Nanobody replacements at an acidic site on a JmjC domain-containing protein

This site on a JmjC domain-containing protein from Streptomyces noursei is lined with aspartate and glutamate, interspersed with aromatic and small nonpolar side chains. Carboxylates hold water tightly, so a binder that covers them has to make up for the water it displaces. The binder here is a 112-residue nanobody. All structures and outcomes are computed from models of the interface, and none is measured.

Target sequence: MTLIDGVDFQRVSADDAAVALPRTRSYENLHVHVDWIRLASRSLEVALGRRVTCAAYASQAGDTSLGRHDDDWDGIIVQLEGAKRWRVWTAPEGGPTEIVTRVGDVLVLTRGVPHDVDTPGRSLHLAFAVTHQPRPVEPPLTRM

Starting nanobody: EVQLVESGGGLVQAGGSLRLSCVASGITGGLKYMAWYRQPPGNERDWVATIRGGRTSHADSVKGRFTVSRDNAKNTLYLQMNSLEPEDTATYYCWDFRRSIWGQGTLVTVSS

The predicted pose of the binder on its target:
């Protein structure tokens, strides 16, 4: 059970919950499923001019790592519980910069920047994905 | 019952290309959260690439050479592999994150 502000991510994300790594679950499309995340995502879309989605990642200690990799989106990482240790390569041949995100920290990883992550203890973070798609031009979604 | 079946593996010379396919059956809701892994002979299974709702991630070792994609109309996940190297020799598996199931694997052998 993962609760933030009284919202159970597992319950609201049922069809979009996944096992990302052996000890890490992802809760996808929170910008659809959680009202305050929807509002935050729309605010980012207005500010950036690009479509924004959001997922949560809940990890137990000692999970495996994907290794050094990059993503095809710009990520805005918000640490909600616990901590994660990131390695970020800003130069092709240099060693990584190590960054520990603690509760309340925000880390921005731009598209194509290689990175890796360790999960030394329990951790919960949001990842807002700023995609290449333009901001939706339609009015905000109506409640169905 | 959900099943994943990989195909497209084979023997190829270094510098060559292959496209792997992973066909999913018994699936509702499409192929949203999928990955490719590979297991080199005598080694652990390694992550290769992930696709999540149209967003992709690739391991550094395959960056610029491999591309993950999908065709939802055909319920098929693809891995386009270019500029193959002998170190890419492995059994390649597709993985469905939502359902936690593996395919049977397809062998890729890259000769010098």
């Amino acid at each position: 059970m993962t609760l933030i502000d009284g919202v159970d991510f597992q319950r609201v994300s049922a069809d979009d919950a996944a096992v990302a790594l052996p000890r890490t679950r992802s809760y996808e499309n929170l910008h659809v499923h959680v009202d305050w995340i929807r509002l935050a995502s729309r605010s980012l879309e207005v500010a950036l001019g690009r479509r924004v989605t959001c997922a949560a990642y809940a990890s137990q200690a000692g999970d495996t790592s994907l290794g050094r990799h990059d993503d095809d989106w710009d990520g805005i990482i918000v640490q909600l519980e616990g901590a994660k240790r990131w390695r970020v390569w800003t130069a092709p041949e240099g060693g990584p910069t190590e960054i520990v995100t603690r509760v309340g920290d925000v880390l921005v990883l731009t598209r194509g920047v290689p990175h890796d992550v360790d999960t030394p203890g329990r951790s919960l973070h949001l990842a807002f994905a700023v995609t290449h798609q333009p901001r939706p031009v339609e009015p905000p979604l109506t409640r169905m | 019952e959900v099943q994943l079946v990989e195909s497209g593996g084979g023997l190829v010379q270094a510098g060559g290309s292959l496209r792997l396919s992973c066909v999913a059956s018994g699936i509702t809701g499409g192929l949203k959260y999928m990955a490719w892994y590979r297991q080199p002979p005598g080694n652990e299974r390694d992550w290769v690439a992930t696709i999540r709702g149209g967003r992709t991630s690739h391991a550094d070792s395959v960056k610029g050479r491999f591309t993950v994609s999908r065709d939802n109309a055909k319920n098929t996940l693809y891995l386009q592999m270019n500029s193959l190297e002998p170190e890419d020799t492995a059994t390649y598996y597709c993985w469905d994150f939502r359902r936690s199931i593996w395919g049977q694997g397809t062998l890729v052998t890259v000769s010098s």

Numbering is sequential along each chain and follows no antibody scheme. Each trial makes a replacement in the working design, the best nanobody so far, and is compared with it.

Trial 1. R98F, in CDR3, makes the nanobody far less likely to bind, by the model. Arg98 hydrogen-bonds to the backbone of target Asp15, which a phenyl ring cannot do. The variant has no reliable pose, so blaming the lost donor and charge is an inference.

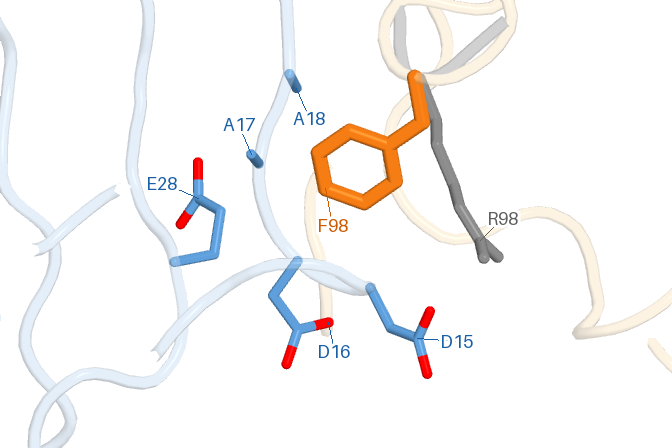
R98F laid onto the earlier pose near target Asp15 and Asp16, with the old side chain gray, the new one orange and target residues blue. Only one of the repeated predictions is pictured each time, with dashes for its possible hydrogen bonds; the text counts only contacts that most of the models share.

Trial 2. With R52Y, in CDR2, predicted binding is weaker. Arg52 forms a salt bridge with target Glu28 and a hydrogen bond to Ser26. Tyrosine can donate a hydrogen bond but has no positive charge to offer the glutamate, which may be why the model cannot place this variant with confidence.

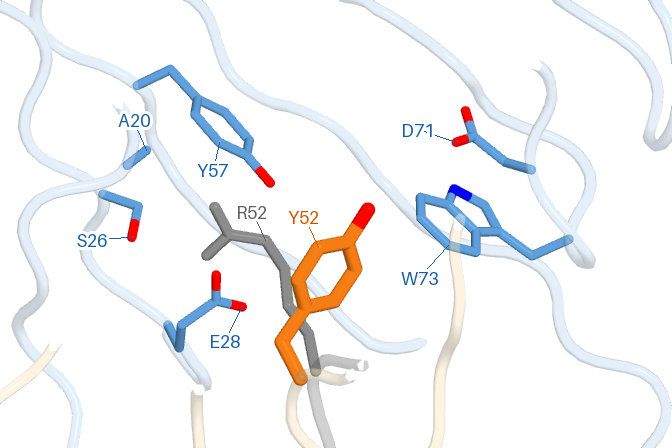
R52Y with target Ser26, Glu28 and Tyr57.

Trial 3. Y33R, in CDR1, is computed to be unfavorable. Tyr33 hydrogen-bonds to target Asp16 and lies against both Asp16 and Glu28. Arginine might seem suited to these acids, yet no dependable pose emerges, suggesting that charge cannot stand in for the shape of the phenol ring.

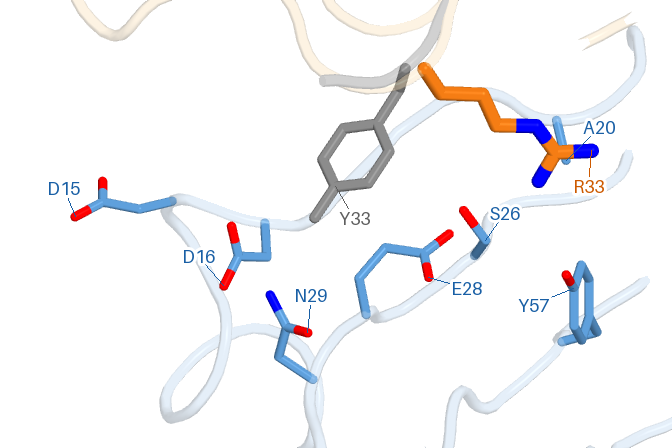
Y33R with target Asp16, Glu28 and Asn29.

Trial 4. T56D, in CDR2, scores far below the working design. Thr56 hydrogen-bonds to target Asp72 through both its backbone and its hydroxyl. The variant's placement is uncertain, but aspartate would swap that hydroxyl for a negative charge beside another, a likely source of repulsion.

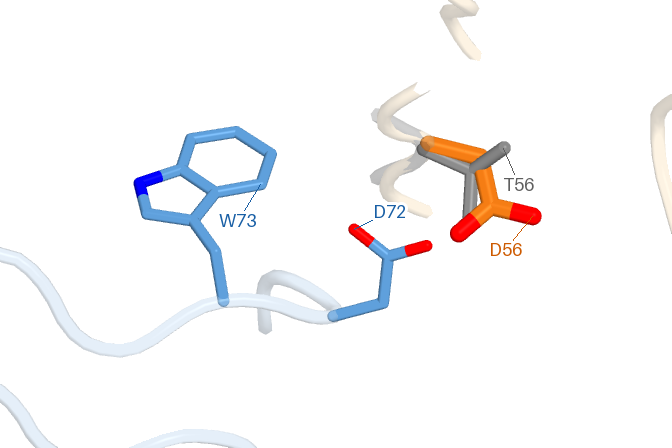
T56D laid onto the earlier pose near target Asp72 and Trp73.

Trial 5. G30D, in CDR1, is predicted to improve binding greatly. Neither Gly30 nor Asp30 makes a consistent contact with the target, so direct contacts do not explain the gain. Replacing a flexible glycine may help set the loop's shape, though this is conjecture. G30D is carried forward into the working design.

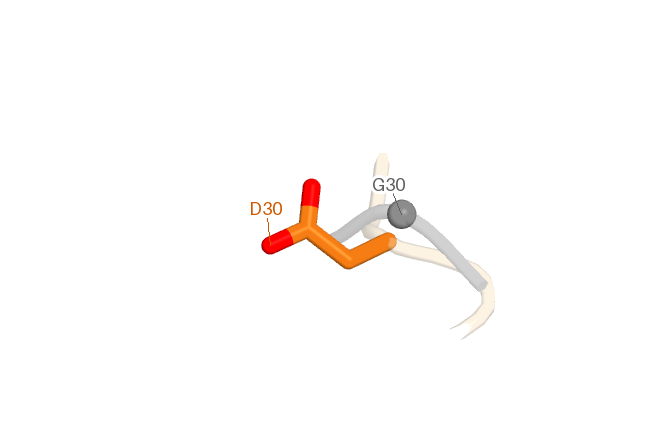
G30D, with no target residue close enough to be drawn.

Trial 6. Y33L leaves predicted binding much weaker. In the working design, Tyr33 hydrogen-bonds to target Asp16 and Asn29 and rests on Asp16 and Glu28. Leucine keeps only the packing on Glu28. Nanobody Phe97 also shifts onto target Ala20, losing its contact with Ala18 and its packing and backbone pairing with Val19. The tyrosine may therefore help hold CDR3 in place too.

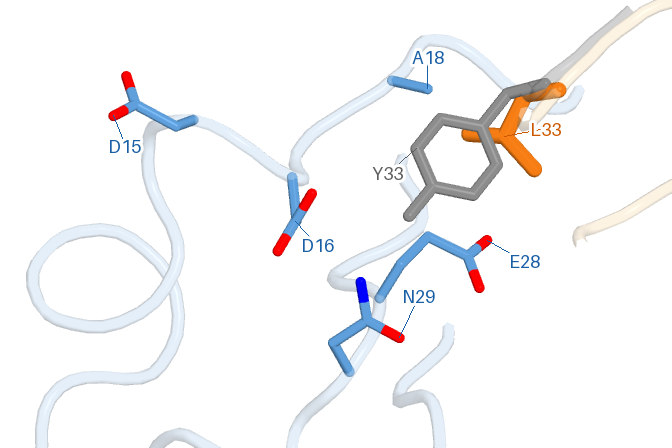
Y33L with target Asp16, Ala18, Glu28 and Asn29.

Trial 7. R52I is computed to be strongly unfavorable. Arg52 now bridges to target Glu28 and leans on Tyr57, whereas the isoleucine variant has no trustworthy pose. Isoleucine, like tyrosine before it, is uncharged, so the salt bridge is the likeliest missing piece.

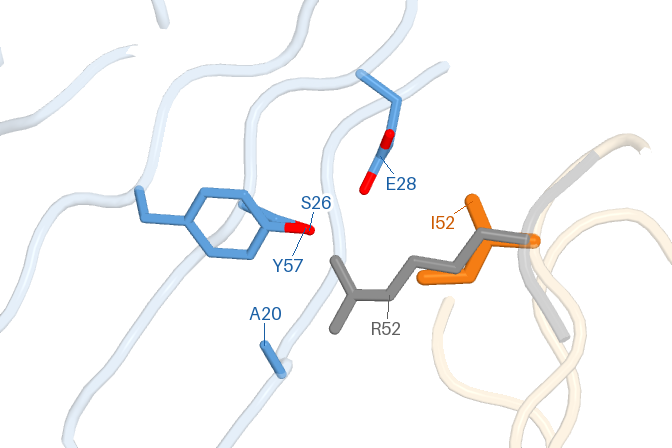
R52I with target Ser26, Glu28 and Tyr57.

Trial 8. R55A, in CDR2, scores far below the working design. Arg55 pairs its charge with target Glu28 while lying along Trp73, Ala129 and Thr131. A methyl group could supply neither the charge nor much of that surface, and the model settles on no clear binding mode.

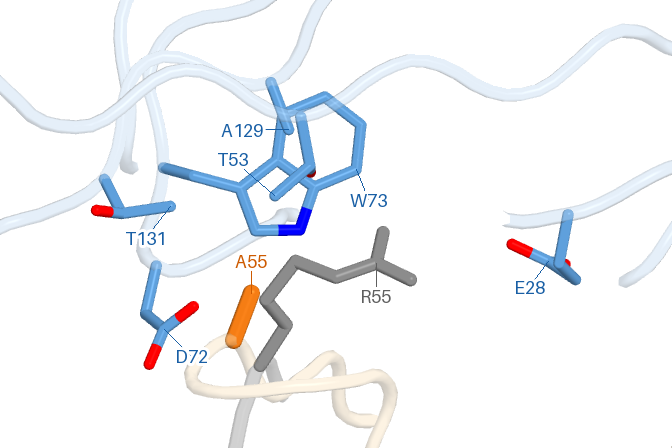
R55A with target Glu28, Trp73, Ala129 and Thr131.

Trial 9. With Y33S, the nanobody is much less likely to bind, by the model, and its pose is unresolved. Serine keeps a hydroxyl but holds it close to the backbone, probably too far from target Asp16 and Asn29. It also lacks the ring that covers Asp16 and Glu28.

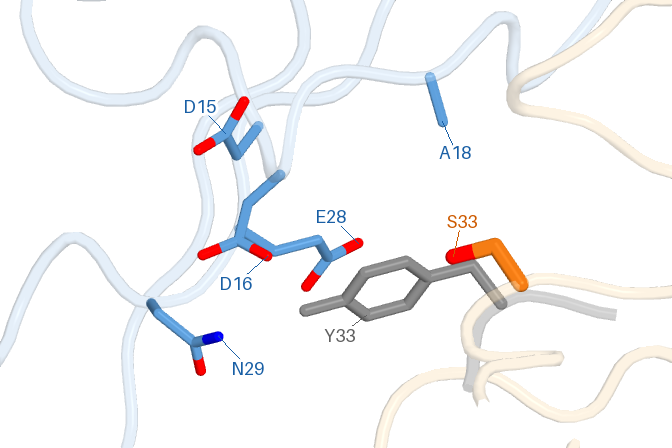
Y33S with target Asp16, Glu28 and Asn29.

Trial 10. G54K, in CDR2, is predicted to impair binding severely. Gly54 only grazes target Asp72, so its contacts say little about the cause, and the variant cannot be placed reliably. The loop may need glycine's backbone freedom, or there may be no room for a long side chain.

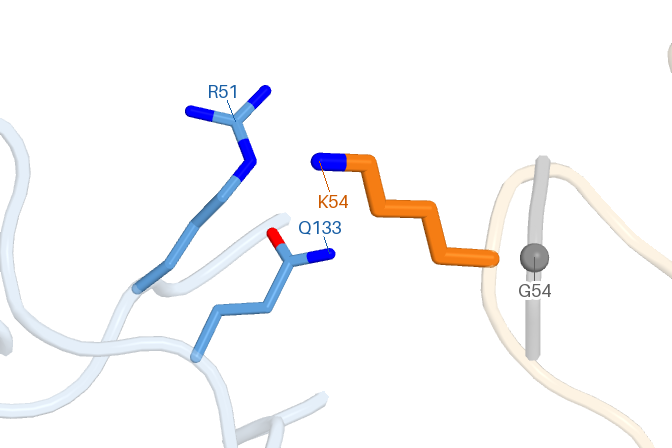
G54K laid onto the earlier pose near target Arg51 and Gln133.

Trial 11. Predicted binding is far weaker with S57E, also in CDR2. Ser57 hydrogen-bonds to target Asp71. Glutamate would put a larger, negatively charged group against the acidic run from Asp70 to Asp72, a plausible reason that no convincing pose appears.

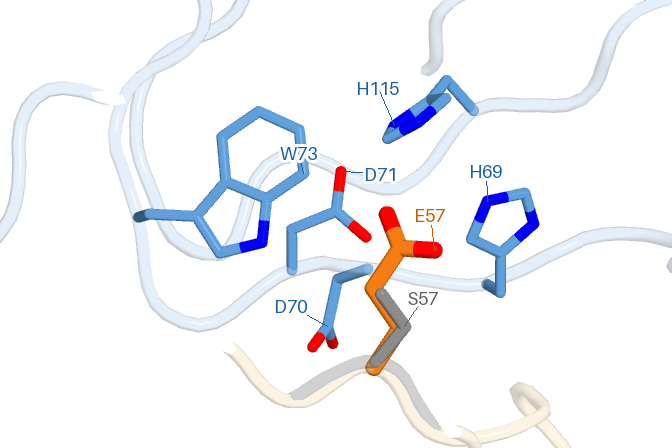
S57E laid onto the earlier pose near target Asp70, Asp71 and Trp73.

Trial 12. R55Y is computed to be highly unfavorable, with the variant's position left uncertain. A ring could in principle pack on target Trp73 as Arg55 does, but it cannot form the salt bridge with Glu28. Restoring bulk alone appears insufficient.

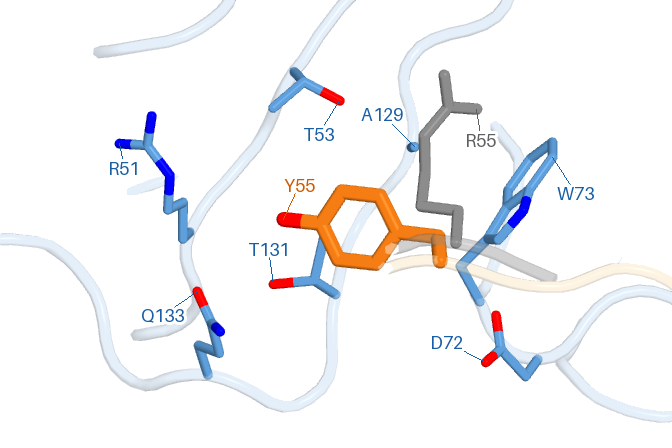
R55Y with target Trp73, Ala129 and Thr131.

Trial 13. T56Y scores far below the working design and yields no reliable pose. Tyrosine has a hydroxyl, but carries it much farther out than Thr56 does. It probably overshoots target Asp72, and its bulk may disturb the backbone pairing there.

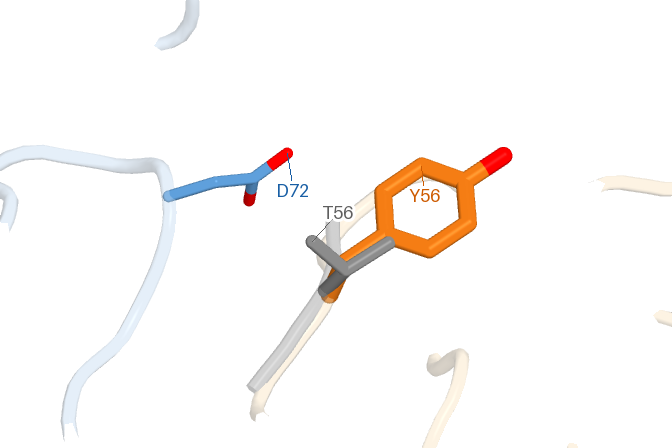
T56Y with target Asp72.

Trial 14. R55I makes binding far less likely, by the model, again without a settled pose. Isoleucine offers nonpolar surface for target Trp73 and Ala129 but nothing for Glu28. Together with alanine and tyrosine, it suggests that this position needs arginine's combination of reach and charge.

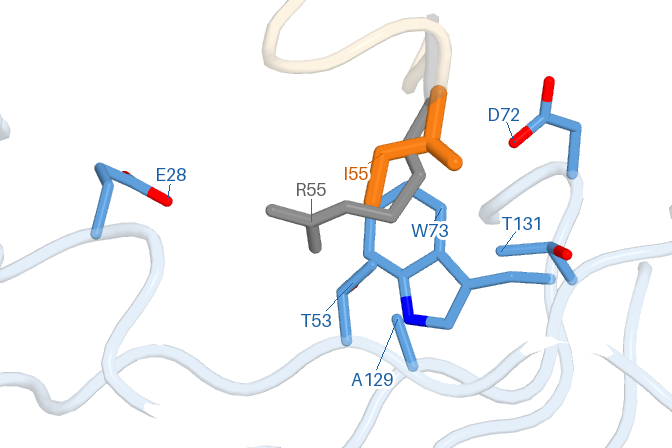
R55I with target Glu28, Trp73, Ala129 and Thr131.

Trial 15. With H58R, in CDR2, predicted binding is stronger. His58 pairs with target Asp70 only backbone to backbone. Arginine keeps that pairing and adds a salt bridge to Asp70 and a side-chain hydrogen bond to its backbone. Nanobody Arg55 also gains a hydrogen bond to target Thr53. The benefit probably comes from engaging an acid that histidine's side chain leaves unused, and H58R joins G30D in the working design.

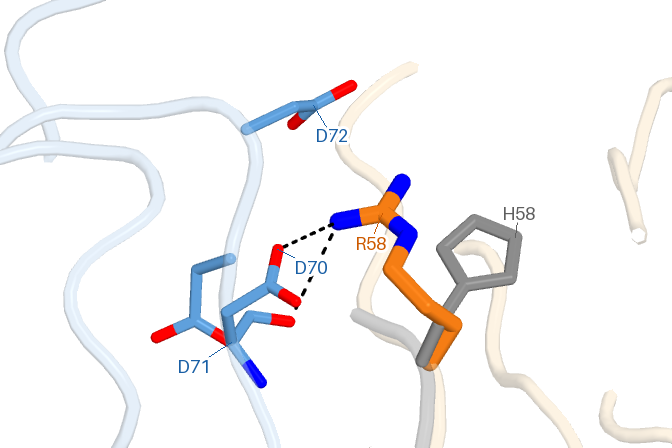
H58R with target Asp70, Asp71 and Asp72.

Trial 16. Y33S, now tried with Arg58 present, is predicted to impair binding. Ser33 just brushes target Glu28, giving up tyrosine's packing and its hydrogen bonds to Asp16 and Asn29. Nanobody Tyr37 picks up a contact with target Leu21, which apparently does not compensate. The result supports the idea that the hydroxyl needs the ring to position it.

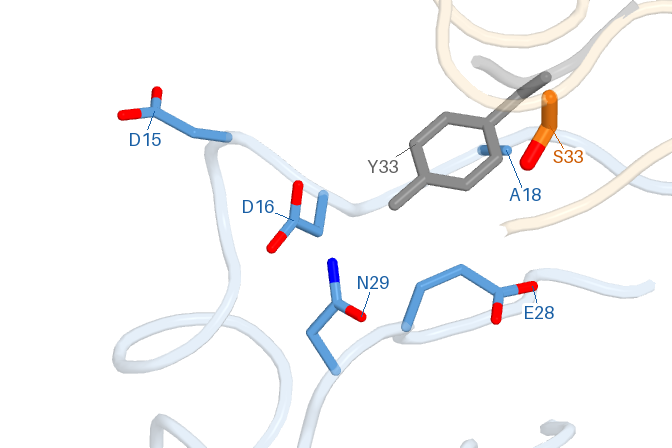
Y33S with target Asp16, Glu28 and Asn29.

Trial 17. T56V scores below the working design. Valine has nearly threonine's shape and preserves the backbone hydrogen bonds to target Asp72, but the side-chain bond disappears. Nanobody Arg58 also loses its salt bridge with target Asp70. Read alongside aspartate and tyrosine, this points to a need for a compact, neutral hydrogen-bond donor.

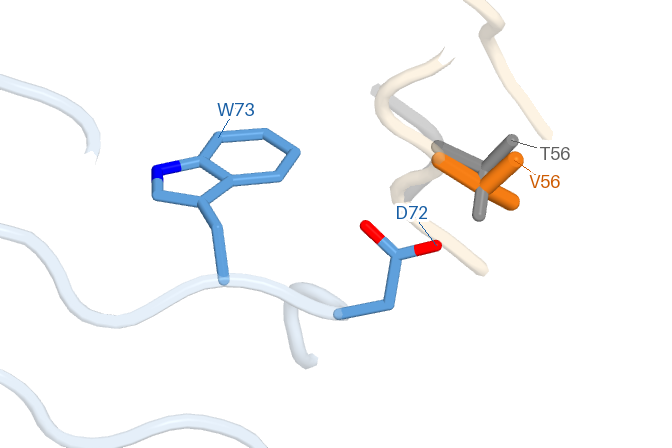
T56V with target Asp72 and Trp73.

Trial 18. R58K is computed to be unfavorable. Lysine keeps the positive charge, yet retains only the backbone pairing with target Asp70, and nanobody Arg55 loses its hydrogen bond to target Thr53. Arginine's broad guanidinium seems able to engage the carboxylate and backbone of Asp70 together in a way that lysine's amine does not.

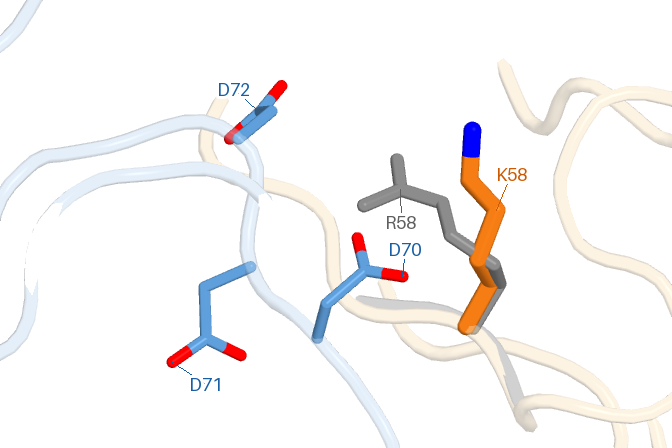
R58K with target Asp70, Asp71 and Asp72.

The best design is G30D+H58R. It scores far above the starting nanobody, and its predicted interface is of moderate confidence.

Final nanobody: EVQLVESGGGLVQAGGSLRLSCVASGITGDLKYMAWYRQPPGNERDWVATIRGGRTSRADSVKGRFTVSRDNAKNTLYLQMNSLEPEDTATYYCWDFRRSIWGQGTLVTVSS

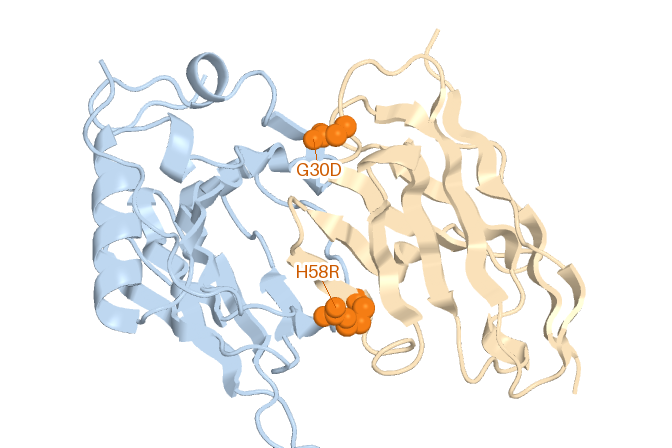
The final complex, with the target pale blue, the nanobody pale orange and the side chains changed by G30D+H58R as orange spheres.

The predictions favor a binder that meets this target's acids with precisely placed donors. CDR2 carries much of the interface. Its Arg52 and Arg55 pair with target Glu28, and Arg55 also covers Trp73 and Ala129. Along the target's acidic strand, the binder's Thr56, Ser57 and Arg58 engage Asp72, Asp71 and Asp70 respectively, so small hydroxyl side chains suit the first two positions and a guanidinium the third.

Outside CDR2, the predictions favor Tyr33, whose ring and hydroxyl serve target Asp16, Glu28 and Asn29, and Arg98 beside target Asp15. Aspartate is preferred to glycine at binder position 30, for reasons the contacts leave open. Binder Trp47, Asp60, Lys63 and Phe97 also contact the target, but no trial tests them.

The changes to avoid, by the model, are uncharged substitutes for the interface arginines, acids at binder positions 56 and 57, and loss of the short hydroxyl at 56 or the tyrosine at 33. Positive charge alone is not enough on this acidic surface, since arginine at 33 and lysine at 54 or 58 all weaken predicted binding.